User: A methionine sits on a helix in the binding site of this DUF768 domain-containing protein from Rhizobiaceae. How do mutations in an antibody Fv affect its fit there?

Target sequence: MAKTDWPKEPLTSETMKMLDRILREWCAEQDCEPSSEAAIVQAKALIDWFEFGVRDEAELARLLRDELTTKQS

Starting heavy and light chains: VH: EVQLQQSGPELVKPGASVKMSCKASGYTFTDHDMHWVKQKPGQGLEWIGYIDPENGKTKYNEKFKGKATLTSDKSSSTAYMELSSLASEDSAVYYCAREEFLFGRFYWGQGTLVTVSA VL: NIMMTQSPSSLAVSAGEKVTMSCKSSQSLLSDGSNINLLAWYQQKPGQSPKLLIYWASYRASGVPDRFTGSGSGTDFTLTISSVQAEDLAVYYCHQQRGGTTFGGGTKLEIK

Computed backbone of the complex, before any changes:
Amino acid sequence: MAKTDWPKEPLTSETMKMLDRILREWCAEQDCEPSSEAAIVQAKALIDWFEFGVRDEAELARLLRDELTTKQS
Amino acid sequence: EVQLQQSGPELVKPGASVKMSCKASGYTFTDHDMHWVKQKPGQGLEWIGYIDPENGKTKYNEKFKGKATLTSDKSSSTAYMELSSLASEDSAVYYCAREEFLFGRFYWGQGTLVTVSA
Amino acid sequence: NIMMTQSPSSLAVSAGEKVTMSCKSSQSLLSDGSNINLLAWYQQKPGQSPKLLIYWASYRASGVPDRFTGSGSGTDFTLTISSVQAEDLAVYYCHQQRGGTTFGGGTKLEIK
Repeated sequence: MAKTDWPKEPLTSETMKMLDRILREWCAEQDCEPSSEAAIVQAKALIDWFEFGVRDEAELARLLRDELTTKQS
Repeated sequence: EVQLQQSGPELVKPGASVKMSCKASGYTFTDHDMHWVKQKPGQGLEWIGYIDPENGKTKYNEKFKGKATLTSDKSSSTAYMELSSLASEDSAVYYCAREEFLFGRFYWGQGTLVTVSA
Repeated sequence: NIMMTQSPSSLAVSAGEKVTMSCKSSQSLLSDGSNINLLAWYQQKPGQSPKLLIYWASYRASGVPDRFTGSGSGTDFTLTISSVQAEDLAVYYCHQQRGGTTFGGGTKLEIK
């Protein structure tokens, strides 16, 4: 869905903590900086999956590690 | 809940040094860079630098090299900033701010007022 | 160093009016791979620490009223307040994290 449906509900504090944890663990595995292009791409992918309805932390973490997350655009 | 508790206000003489603290709670201290920001009364925000509490690595705004020194203590979850050779232009509120890993958002402490007065 | 320029430096409006303020960067803040701009807007009310309003140029933070809208891409960004309220009296700062960390000079909003 395009971002024309403003305003969406902002992510809750708890959701942000969960997503942050997932990305941090991924970056540690990849030995990448949080400001790197790779990390930003994965951060966006993580948000997109969550907004599509994936809410489970383990499933989100798994999706980041699948090759499909590298093609979100 | 994330909290950054900064040390109390400082009244100091020109030429002295001051070391202020920022105690973190509600998150894993070593997982997030700690930034420091200066704000003179009625003026804007000026970035000083950051420290990575995991390994002690720092980065400074060139303007503050030699003026500010950033350190941290993992065991107390506390970040420190020392300002040296204080002058009147150093009178300001100094904030610590934790950078959120995913979104780069700052979560700010309440600020430490430093007043340099003869 | 990425330089951030905000305009106007100050403005005064009546409650209920629409406000637009500008933030320009000397380099693109856009992450081409994600189409994300690494720009945030902060609100600082008198005597308070800054509070996040908008991150990634257009994402509203939790608890921020929907009258606040961020827009723009690349080097040109806008914060819009659709109907200003008395409690919106503050200085507004843009903040980039594409390369290092830089704040704009701020836009002071006053309510007549």

Reply: The structures and binding changes here all come from computation, not measurement. Numbering is sequential along each chain, and each design is built on and compared with the current lead, initially the starting Fv.

User: Is this binder improved by heavy p.Asp31Met with light p.Ser31Tyr, p.Ser34Val and p.Tyr55Phe?

Reply: It appears not; predicted binding worsens sharply. No reliable complex emerges. The changes remove heavy Asp31's salt bridge to target Arg24 and the light Ser31 side chain near target Glu37, but no single mutation can be blamed.

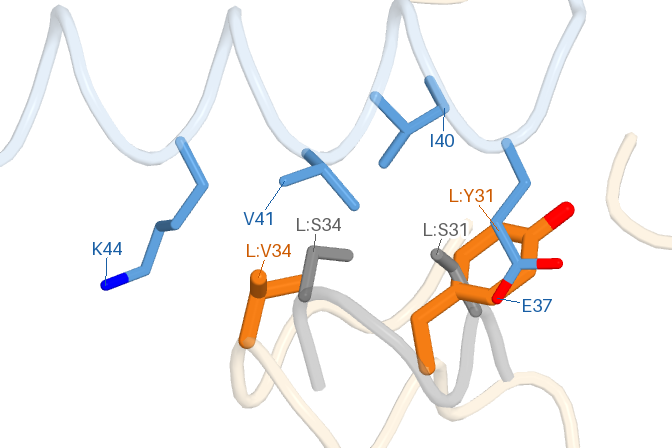
Light p.Ser34Val and p.Ser31Tyr by target Glu37, Ile40, Val41 and Lys44, with old side chains gray, new ones orange and target residues blue. Throughout, dashed lines are the polar contacts of just the one model drawn; the discussion ignores those that don't recur across predictions.

User: Rate heavy p.Phe103Ile as a modification.

Reply: Beneficial, the prediction says, and it becomes the current lead. In CDR-H3, isoleucine keeps phenylalanine's contact with target Met16 but loses Ile47, while light Gly33 gains a backbone hydrogen bond to target Glu37. The smaller side chain may let the loops settle better.

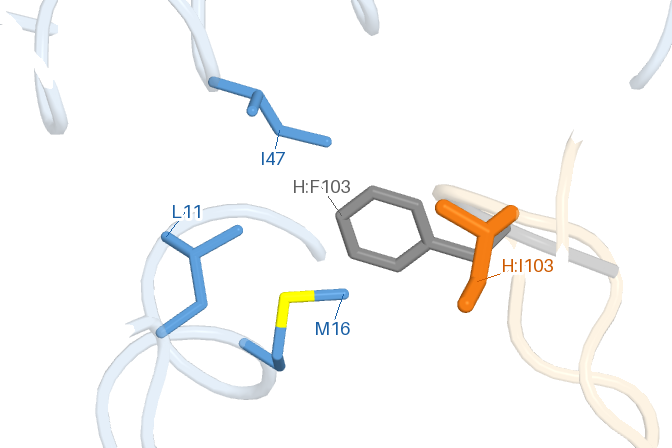
Heavy p.Phe103Ile by target Leu11, Met16 and Ile47.

User: How does light p.Tyr55His fare against the current lead?

Reply: It is predicted to fare worse. The framework tyrosine rests against target Met16, whereas histidine makes no lasting contact, despite a new hydrogen bond elsewhere. A smaller, more polar ring probably covers methionine poorly.

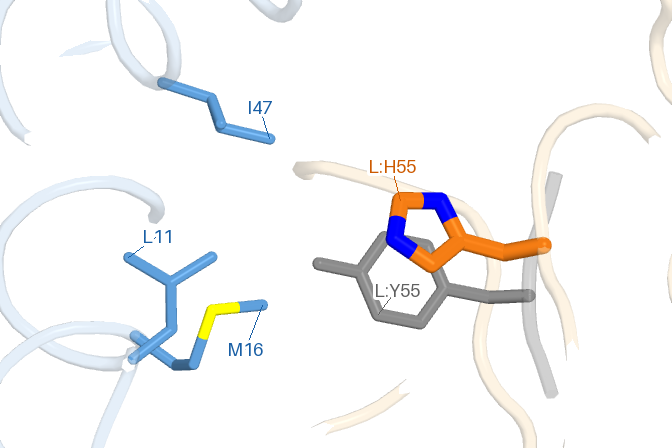
Light p.Tyr55His by target Leu11, Met16 and Ile47.

User: Is the binder improved by heavy p.Leu102Ile with light p.Ser31Asn, p.Ser34Ala and p.Leu38Gly?

Reply: It appears not; modelled binding worsens. Heavy Ile102 keeps leucine's contacts and adds target Leu46, and light Ala34 keeps serine's. However, light Asn31 loses the hydrogen bond to target Glu37, and light Gly38 no longer reaches target Ile40. Either loss could contribute.

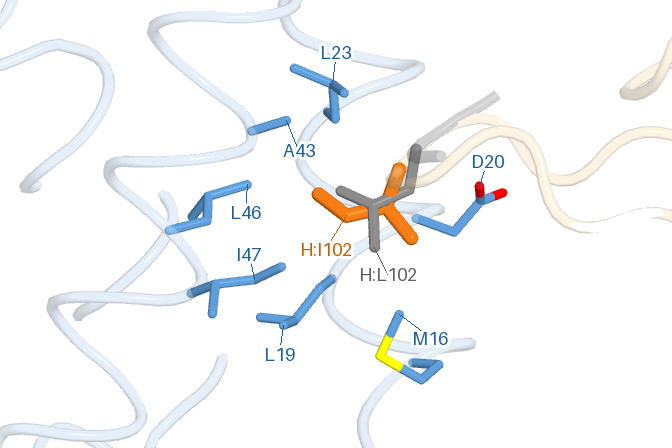
Heavy p.Leu102Ile by target Met16, Leu19, Asp20, Leu23, Ala43, Leu46 and Ile47.

User: Rate heavy p.Leu102Arg.

Reply: Very harmful, by prediction. Leucine nestles among target Met16, Leu19, Leu23 and Ala43, its backbone hydrogen-bonded to Asp20. Arginine yields no dependable pose, probably because burying a charge in this oily pocket is costly.

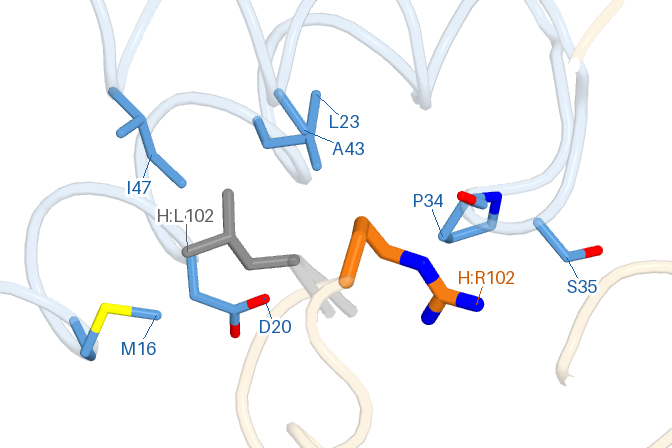
Heavy p.Leu102Arg by target Met16, Asp20, Leu23, Ala43 and Ile47.

User: Describe how heavy p.Glu100Arg fares.

Reply: It is predicted to fare far worse. Glutamate lies against target Asp20 despite their like charges, yet arginine only grazes Ser13, Met16, Lys17 and Asp20. Lost packing or repulsion from target Lys17 might outweigh the charge reversal.

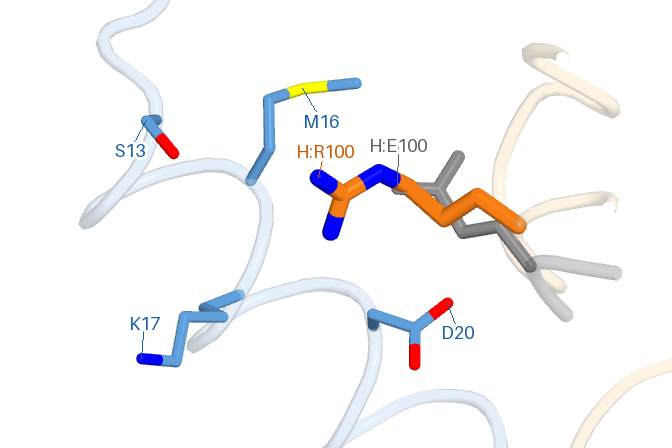
Heavy p.Glu100Arg by target Ser13, Met16, Lys17 and Asp20.

User: Does heavy p.Asp31Trp improve the binder?

Reply: It appears not; predicted binding hardly changes, so the current lead stays. Tryptophan gives up the salt bridge to target Arg24 but still leans on that residue. Ring contact may compensate, or the bridge may matter little.

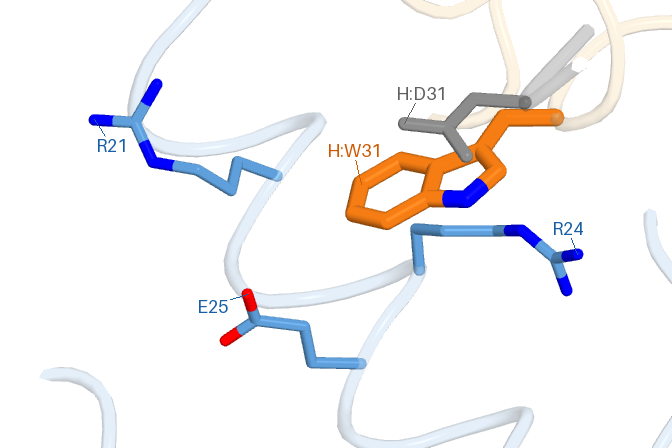
Heavy p.Asp31Trp by target Arg21, Arg24 and Glu25.

User: How would you rate heavy p.Phe101Arg?

Reply: Neutral, most likely, in the model, and it is not kept. Arginine retains the backbone hydrogen bond to target Asp20 and contacts with Leu23, Arg24 and Pro34, losing Cys27. Its long stem may partly substitute for the ring.

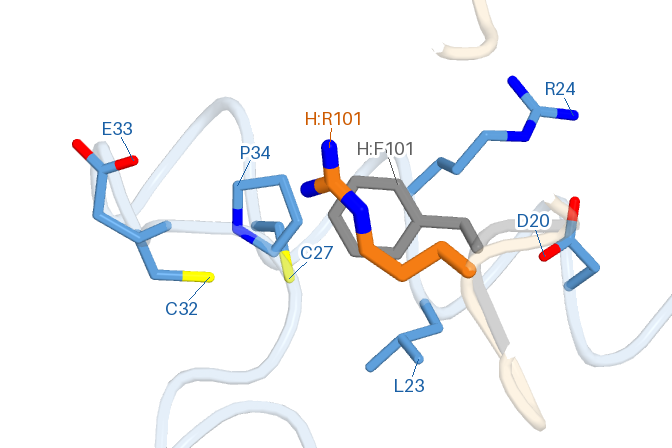
Heavy p.Phe101Arg by target Asp20, Leu23, Arg24, Cys27 and Pro34.

User: How does heavy p.Phe101Glu with light p.Asp32Tyr, p.Gly33Met and p.Leu38Val fare?

Reply: Worse, in the prediction. Heavy Glu101 loses target Leu23 and Cys27 and brings a like charge near Asp20. Light Tyr32 and Met33 add packing against target Glu37, while light Val38 only brushes target Ile40. The glutamate is a plausible culprit, but is not isolated.

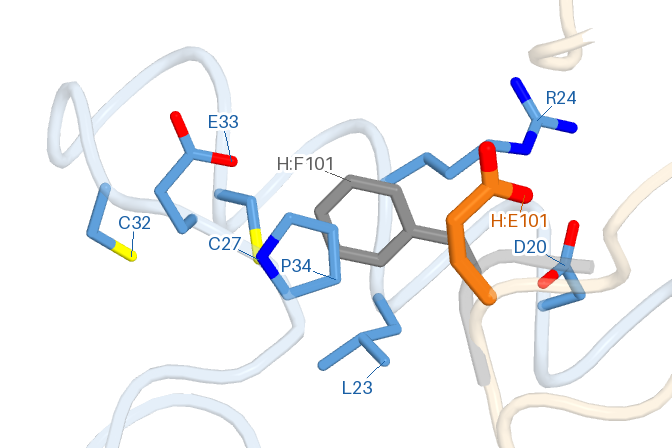
Heavy p.Phe101Glu by target Asp20, Leu23, Arg24, Cys27 and Pro34.

User: Is the binder improved by heavy p.Leu102Lys?

Reply: It appears not; computed binding falls steeply. As with arginine, no credible complex forms. Leucine's hydrophobic pocket seems to reject a positive charge, even with target Asp20 nearby.

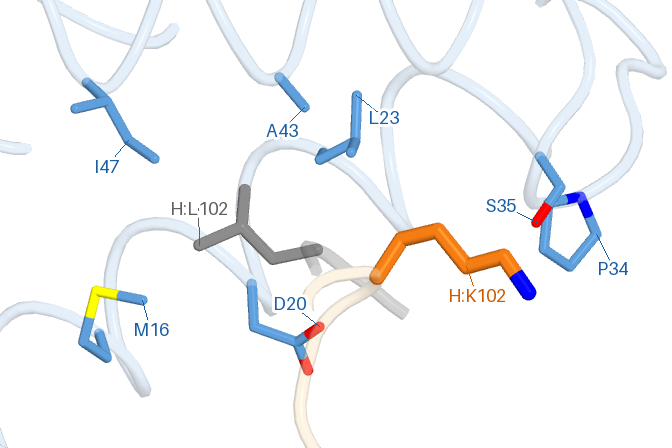
Heavy p.Leu102Lys, laid onto the earlier design's pose, by target Met16, Asp20, Leu23 and Ala43.

User: Rate light p.Gly33Lys.

Reply: Beneficial, the model suggests, and it joins the current lead. Glycine's backbone hydrogen bond to target Glu37 disappears, and lysine only skims Glu37 and Val41. These contacts do not explain the gain, though attraction to the glutamate might.

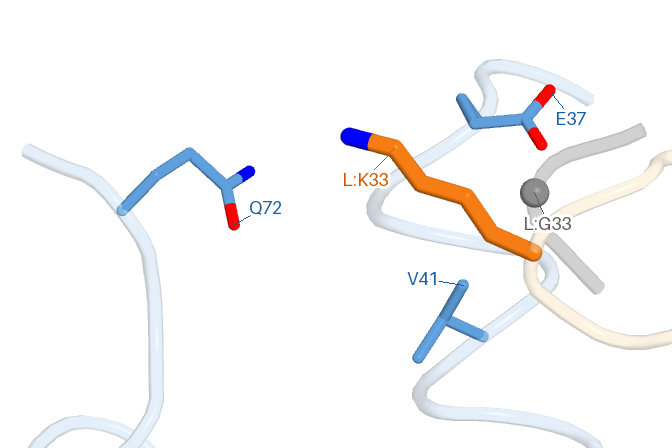
Light p.Gly33Lys by target Glu37, Val41 and Gln72.

User: How does heavy p.Phe101Tyr fare?

Reply: About equally, by prediction, leaving the current lead unchanged. Both rings meet target Arg24, Cys27 and Pro34, and the backbone bond to Asp20 persists. The added hydroxyl finds no evident partner.

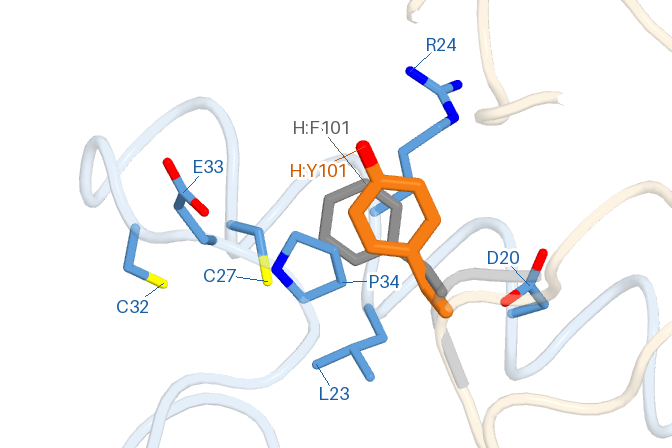
Heavy p.Phe101Tyr by target Asp20, Arg24, Cys27 and Pro34.

User: Is heavy p.Ile103Leu an improvement?

Reply: It appears not; predicted binding worsens. Leucine still touches target Met16, but light Tyr55 loses that residue and light Arg60 loses target Pro10. Since isoleucine also outdoes phenylalanine, its branching near the backbone may help position neighbouring residues.

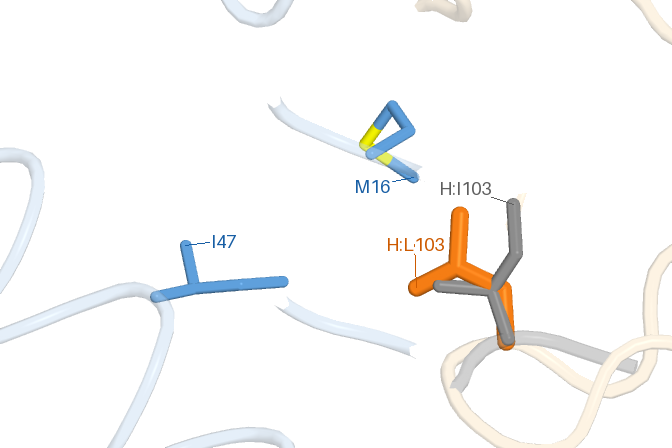
Heavy p.Ile103Leu by target Met16 and Ile47.

User: Rate heavy p.Phe101Trp with light p.Leu38Ser, p.Tyr59Trp and p.Ala61Asn.

Reply: Beneficial, as computed, and all enter the current lead. Heavy Trp101 adds target Leu23 and Glu33 to phenylalanine's contacts, and heavy Glu99 gains a hydrogen bond to target Ser35. Light Trp59 covers target Lys44 and Ile47, where tyrosine only brushed Lys44. Light Ser38 loosens contact with target Ile40, and light Asn61 scarcely reaches the target. The larger rings plausibly help, but this design cannot apportion credit.

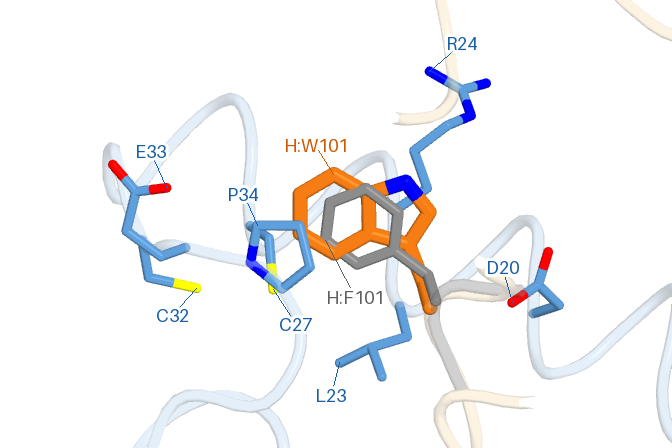
Heavy p.Phe101Trp by target Asp20, Leu23, Arg24, Cys27, Glu33 and Pro34.

User: How does heavy p.Trp101Arg fare?

Reply: It is predicted to fare far worse. Arginine keeps most contacts but loses target Glu33, and the bond from heavy Glu99 to target Ser35 disappears. Arginine roughly matches phenylalanine in an earlier background, so tryptophan's broad ring probably supplies something both lack.

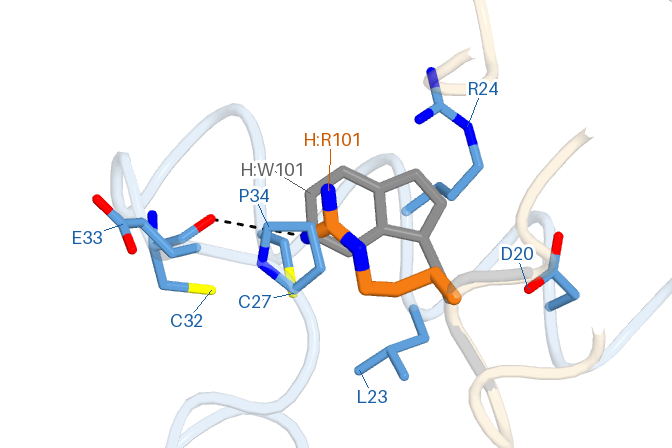
Heavy p.Trp101Arg by target Asp20, Leu23, Arg24, Cys27, Glu33 and Pro34.

User: Which design is best overall?

Reply: The one carrying heavy p.Phe101Trp and p.Phe103Ile with light p.Gly33Lys, p.Leu38Ser, p.Tyr59Trp and p.Ala61Asn. It is predicted to bind far better than the starting Fv, with a confidently modelled interface.

Final sequences: VH: EVQLQQSGPELVKPGASVKMSCKASGYTFTDHDMHWVKQKPGQGLEWIGYIDPENGKTKYNEKFKGKATLTSDKSSSTAYMELSSLASEDSAVYYCAREEWLIGRFYWGQGTLVTVSA VL: NIMMTQSPSSLAVSAGEKVTMSCKSSQSLLSDKSNINSLAWYQQKPGQSPKLLIYWASWRNSGVPDRFTGSGSGTDFTLTISSVQAEDLAVYYCHQQRGGTTFGGGTKLEIK

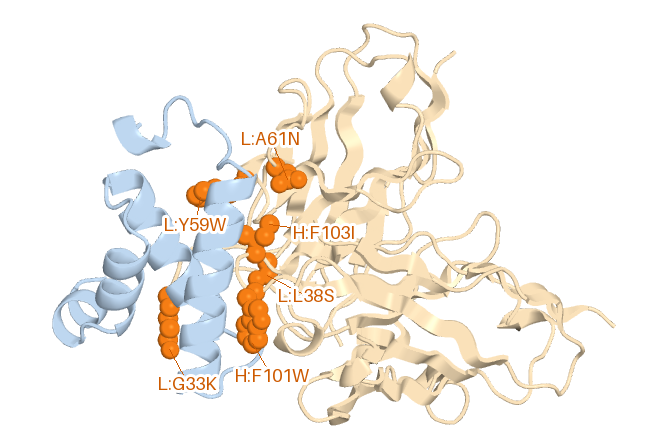
The final complex, with the target pale blue, the binder pale orange and side chains that differ from the start as orange spheres.

User: What does this target want from a binder?

Reply: The predictions favor a hydrophobic CDR-H3 tip: heavy Trp101 across target Leu23, Arg24 and Pro34, heavy Leu102 in the pocket by target Leu19 and Ala43, and heavy Ile103 beside light Tyr55 on target Met16. The backbones of heavy Trp101 and Leu102 hydrogen-bond to target Asp20.

Around this core, the favored design sets light Trp56 and Trp59 against target Lys44 and Ile47, and light Ser31, Lys33 and Arg98 around target Glu37. Heavy position 31 accepts aspartate or tryptophan.

The predictions argue against positive charge at heavy 102, arginine replacing heavy Glu100 or Trp101, leucine at heavy 103 and histidine at light 55.